The target is a DUF385 domain-containing protein from Streptosporangiaceae.

Target sequence: MGGVIGRRRPPVVIPSTPWYTRFWLRLFNPLMRAEIRKGAYTRSMENLILLHFTGRKSGRLYEVPVMKQDLGGRVGVLTEAGWRANFRGGMDIEVTDRGVRRPMTARLETDPEALADLAQEILAESGRAGLERLGIVLTVPRDPTRGELTEAVRRHGTGVVFLTPRD

Starting nanobody, numbered sequentially like the target: QVQLQESGGGLVQAGGSLRLSCAASGSTSNIVATGWYRQAPGKQRELVAHSIFDITTEYADSVKGRFTISRDNAKNTVYLQMNSLKPEDTAVYYCNAAKFFSPTHALEYWGQGTQVTVSS

This is the structural model for those sequences.
Amino acid sequence: MGGVIGRRRPPVVIPSTPWYTRFWLRLFNPLMRAEIRKGAYTRSMENLILLHFTGRKSGRLYEVPVMKQDLGGRVGVLTEAGWRANFRGGMDIEVTDRGVRRPMTARLETDPEALADLAQEILAESGRAGLERLGIVLTVPRDPTRGELTEAVRRHGTGVVFLTPRD
Amino acid sequence: QVQLQESGGGLVQAGGSLRLSCAASGSTSNIVATGWYRQAPGKQRELVAHSIFDITTEYADSVKGRFTISRDNAKNTVYLQMNSLKPEDTAVYYCNAAKFFSPTHALEYWGQGTQVTVSS
């Protein structure tokens, strides 16, 4: 008897791995944040930015390291963290990128249908390899359907914070 | 979408040195962590060295002071300088790279491995 139907790996996955958590914990180190603020960037840090905002409920000042992505010509950040809720409906924040602090608007998108549409746009523009910018891995040699993309996003709980400049 | 190719392995006498190279090709943007693992026959793969954001390095206790990880960003190549080699260092050495998008979104890539053999 082979495997049970439905136990095969889905065609579209958004994988995670526990060993990466310790790298992320180092980014919360105050000395590491200071290095990011200074803009003494290596090539591996070129997409690492800091978000500066005040929590809507807590009033706490946040300084959060994140990785920016080019998502269909827009700049975005993947996150499942609870603080992303601050950006529902948009929030004016500041962003430090390569040592330059500038004003931006952050807006959270979590709708799996909207994110599947974005994934299809990236697929059309950059091919299958482009999907990795949303953390997507294809386990089959064909293009994914919209439904498969939607289900992967929904299952993982993917959210994207879009960042747009403010004048 | 990242291909990793190791080179520089071989046979060396105890006390000698080797430098392993790992060339990365393909879509290499967003690689934030690189490292070396090794696997001796009958043993589990173990961490040898990591470089994280080119800021932080970690080494296995058994290689500290003898091995150095480094990177040439212009060549997209990671190195492992191995000095004062011991027979215990005999293993297949694997290059590892990770693209990091968030604490829960990462992609991991592995090379095919290169044999290092240290004779007495």

All structures and binding outcomes here are computed predictions, not laboratory measurements.

Problem: What happens when the binder takes D54->Q in CDR2 and F101->E in CDR3?

Solution: The mutant is predicted to be strongly deleterious, so the starting design stays. D54 originally hydrogen-bonds to target T42 and S44, while F101 rests against target Q69, E132 and R133. A carboxylate near E132 might be repelled, but the mutant cannot be placed reliably, so its contacts are unknown.

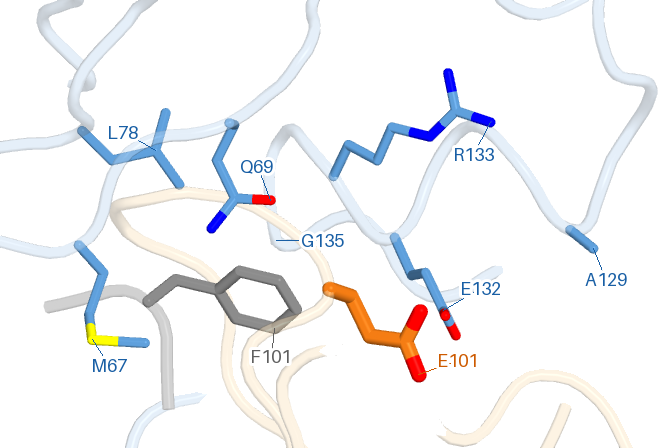
F101->E, overlaid on the earlier pose, with the old side chain gray, the new one orange and target residues including Q69, E132 and R133 blue. In every panel, a dashed line is a polar contact in that particular model; the text follows the consensus of the predictions, so the two can differ.

Problem: How do the smaller CDR3 side chains of F100->L and F101->L fare?

Solution: They are predicted to be neutral and are not kept. F100 only grazes target M67, whereas L100 lies against it and L25. Position 101 trades its partners for target L78. These exchanges may roughly cancel.

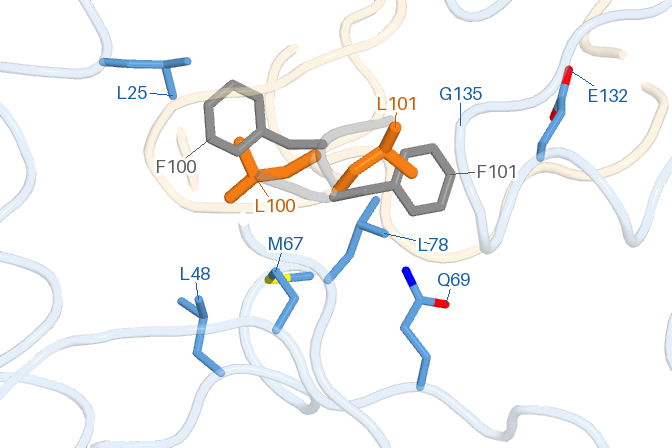
F100->L and F101->L among target L25, M67, Q69 and L78.

Problem: What follows from removing two binder charges, with D54->N and, in CDR3, E108->F?

Solution: A large predicted loss rules the pair out. Position 108 moves from target Y20 to T21 and W24, but the binder shifts and N54 retains neither hydrogen bond to target T42 and S44. The new aromatic packing apparently cannot compensate.

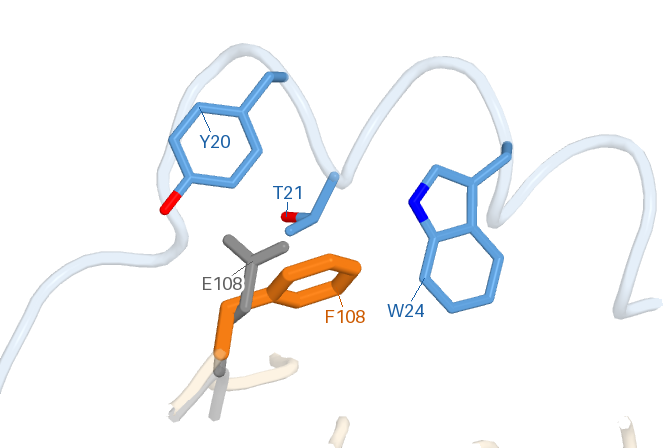
E108->F near target Y20, T21 and W24, with the old binder overlaid on the new pose.

Problem: Do P103->E and T104->G, which should loosen CDR3, change anything?

Solution: Predicted binding is about level, and the starting design remains. In a shifted pose, E103 forms a salt bridge with target R26, where proline had no stable partner. Glycine gives up threonine's hydrogen bond to target E80, perhaps offsetting that bridge.

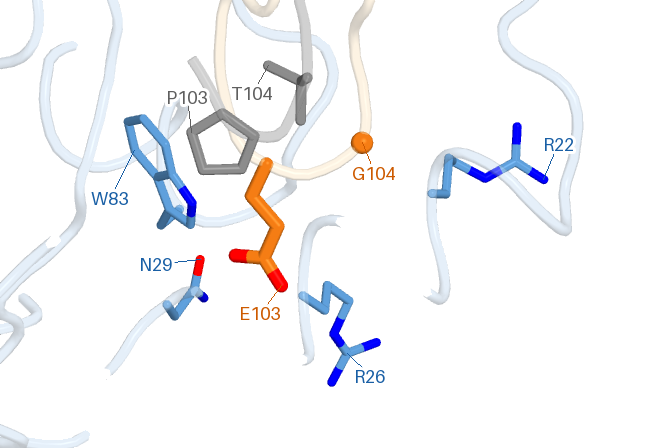
P103->E and T104->G near target R22 and R26, overlaid in the new pose.

Problem: What about the acidic replacements D54->E and T104->D?

Solution: This mutant is superior by the score and becomes the best design so far. The longer E54 hydrogen-bonds to the backbone of target R43 and S44. D104 bonds to target T79 and the backbone of E80 and A81. Backbone amides suit carboxylates, which may outweigh the nearby negative charge of E80. The binder also shifts, bringing its F100 onto target M32 and L48.

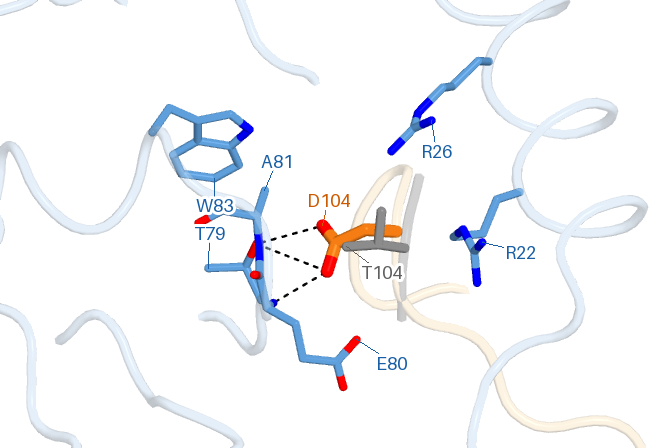
T104->D beside target T79, E80 and A81, overlaid in the new pose.

Problem: How does this design respond to S27->D in CDR1 and I55->Y in CDR2?

Solution: Affinity is expected to change little, and neither is retained. Position 55 exchanges packing against target L31 for M45 and adds a hydrogen bond to E35. D27, however, loses serine's bond to target E132, plausibly because both are acidic.

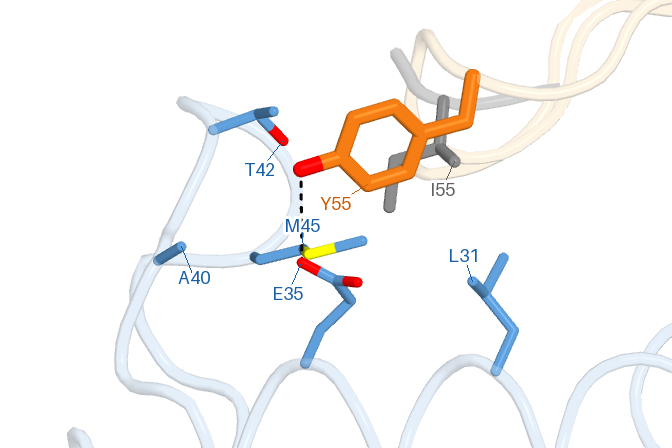
I55->Y among target L31, E35 and M45.

Problem: What do I55->R and the CDR3 replacement H105->V do?

Solution: Together they are predicted to strengthen binding, and both carry forward. Where isoleucine simply lay against target L31 and E35, arginine makes a salt bridge with E35 and bonds to the backbone of target A40. V105 settles against target L78, T79 and E80, replacing histidine's glancing contacts. Charge pairing, closer packing or both could be responsible.

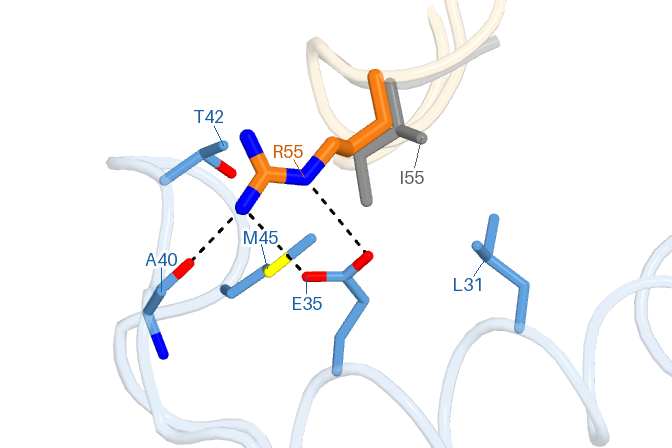
I55->R with target E35, A40, T42 and M45.

Problem: What is the effect of T56->I in CDR2 with L107->F in CDR3?

Solution: A predicted gain makes this the best design so far. T56 scarcely reaches target L31, while I56 meets both F28 and L31, a hydrophobic patch suited to its side chain. F107 keeps leucine's contact with target P15 and drops that with E132, so its contacts offer no obvious explanation.

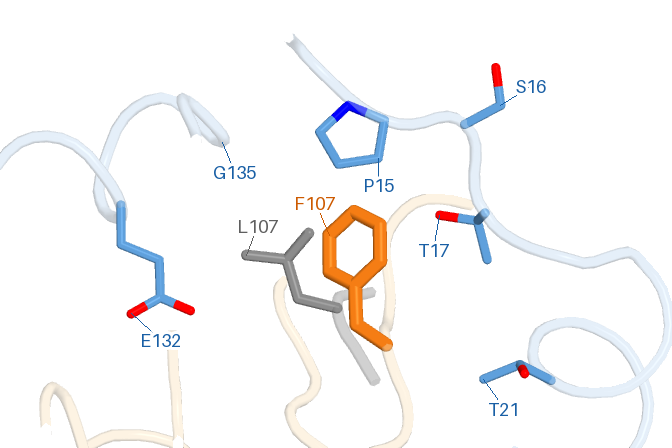
L107->F near target P15, T17 and E132.

Problem: How do the larger side chains of I52->R in CDR2 and F100->W compare?

Solution: They are expected to reduce affinity and are set aside. R52 touches target W24 and F28 as isoleucine does, but brings a charge to that nonpolar surface. W100 adds target L25 and L48 to phenylalanine's partners, yet binder A33 and A98 lose target W24. Extra contact in one place may cost fit in another.

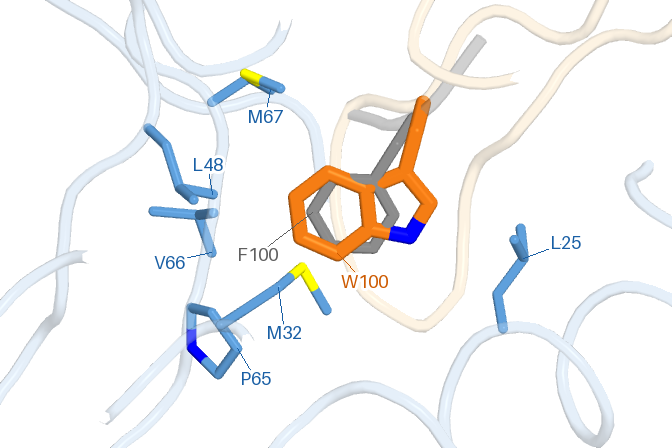
F100->W among target L25, M32, L48, P65, V66 and M67.

Problem: What if CDR3 takes two tyrosines, F100->Y and S102->Y?

Solution: The mutant is far inferior by the score and is dropped. Y100 leaves target M32, P65, V66 and M67 for L25. Y102 occupies much of the vacated patch but gives up serine's hydrogen bond to the backbone of target L78. The two rings may be competing for one site.

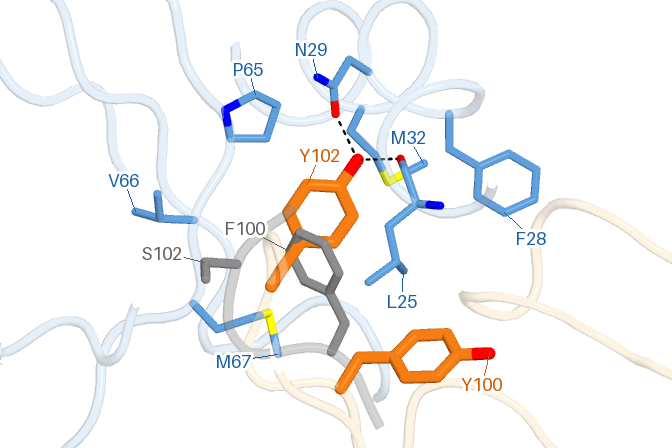
F100->Y and S102->Y near target L25, N29, M32 and M67.

Problem: Where does P103->A lead when paired with the reversion V105->H?

Solution: The pair is predicted to weaken binding and is not adopted. Alanine loses proline's contacts with target R26 and V64, and the binder shifts. H105 hydrogen-bonds to target T17 and E80 but lacks valine's packing against T79. Losing proline's rigidity could also matter.

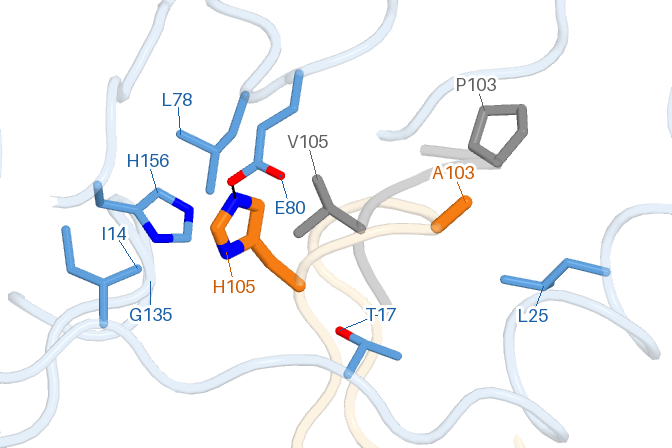
P103->A and V105->H with target T17, L78, E80 and H156.

Problem: What comes of the reversion I56->T alongside D104->S?

Solution: The predicted effect is neutral, leaving the best design so far unchanged. T56 largely withdraws from target F28 and L31. S104 preserves aspartate's hydrogen bonds to target T79, E80 and A81 without placing a charge beside E80. Either both replacements matter little or their effects cancel.

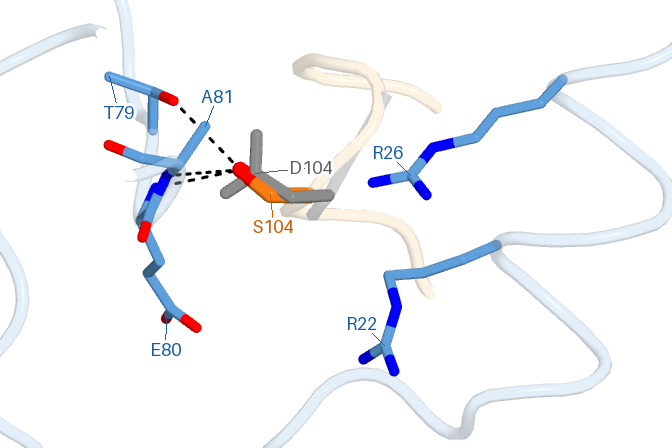
D104->S beside target T79, E80 and A81.

Problem: How does P103->E behave in combination with V105->S?

Solution: The result is a predicted loss, so neither stays. E103 touches target R26 and bonds to W83, but its earlier salt bridge is absent. S105 only brushes target T17 and L78, suggesting that valine's packing is missed.

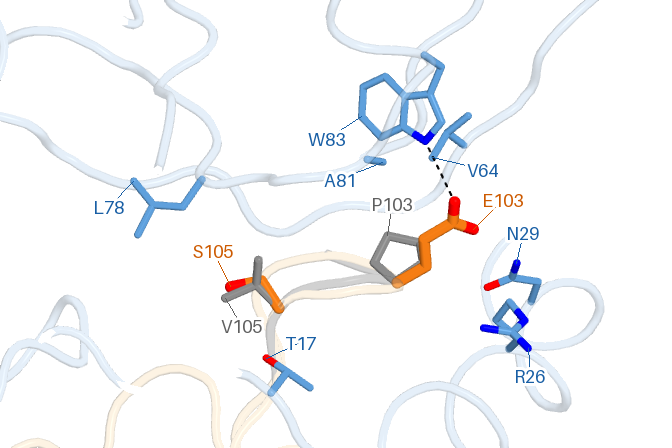
P103->E and V105->S near target R26, L78 and W83.

Problem: What happens with the longer side chains of S27->R and D104->Q?

Solution: They are predicted to be deleterious and are discarded. R27 replaces serine's hydrogen bond to target E132 with a salt bridge, but sits near the positive target R133. In a shifted pose, Q104 loses the bonds to target T79, E80 and A81, possibly because it is too long.

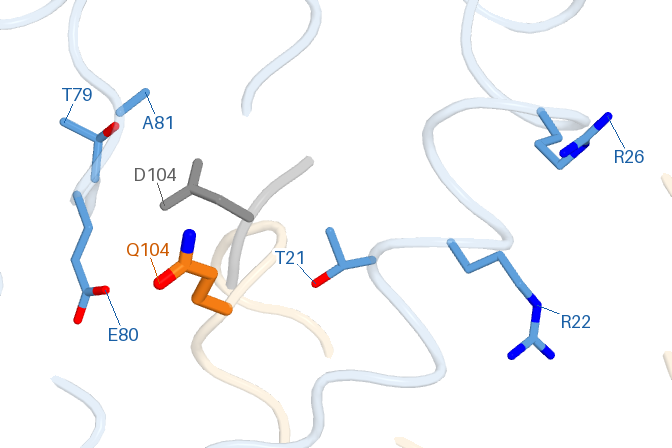
D104->Q near target T79, E80 and A81, overlaid in the new pose.

Problem: How do N30->K in CDR1 and the charge-preserving D104->E fare?

Solution: Affinity is expected to fall sharply, and the mutant is rejected. K30 loses asparagine's hydrogen bond to target N47 and its contact with M67. E104, like glutamine, fails to bond to target T79, E80 and A81. Length may therefore matter more than charge here, although either replacement could drive the loss.

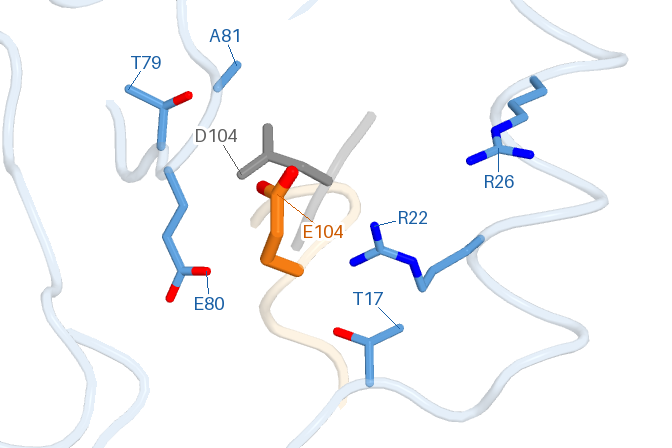
D104->E with target T17, T79, E80 and A81.

The best design overall carries D54->E, I55->R, T56->I, T104->D, H105->V and L107->F. It is far superior to the start by the score, and its interface is modelled with confidence.

Final sequence: QVQLQESGGGLVQAGGSLRLSCAASGSTSNIVATGWYRQAPGKQRELVAHSIFERITEYADSVKGRFTISRDNAKNTVYLQMNSLKPEDTAVYYCNAAKFFSPDVAFEYWGQGTQVTVSS

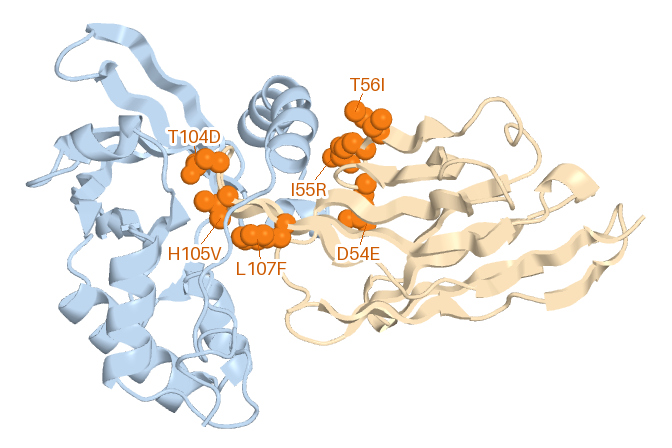
The final complex, with the target pale blue, the binder pale orange and the replaced side chains as orange spheres.

Because replacements come in pairs, individual preferences remain inferences. In CDR2, the predictions favor glutamate at 54 against the backbone of target R43 and S44, and arginine at 55 beside target E35. Hydrophobic I52 and I56 cover target W24, F28 and L31, though the case for I56 is weaker. In CDR1, small polar S27 and N30 bond to target E132 and N47.

In CDR3, the predictions favor phenylalanine at 100 on the patch around target M32 and M67, with F101 alongside, a small residue at 102 and proline at 103. Position 104 suits a short hydrogen-bonding side chain, aspartate or serine, facing target T79 to A81. Valine at 105 and phenylalanine at 107 supply nonpolar contact with target L78 and P15, respectively. The predictions disfavor combinations that lengthen 104, crowd 100 and 102 with larger rings, put charges at 30, 52 or 101, strip position 54 of its hydrogen bonds, or give up P103 and V105 together.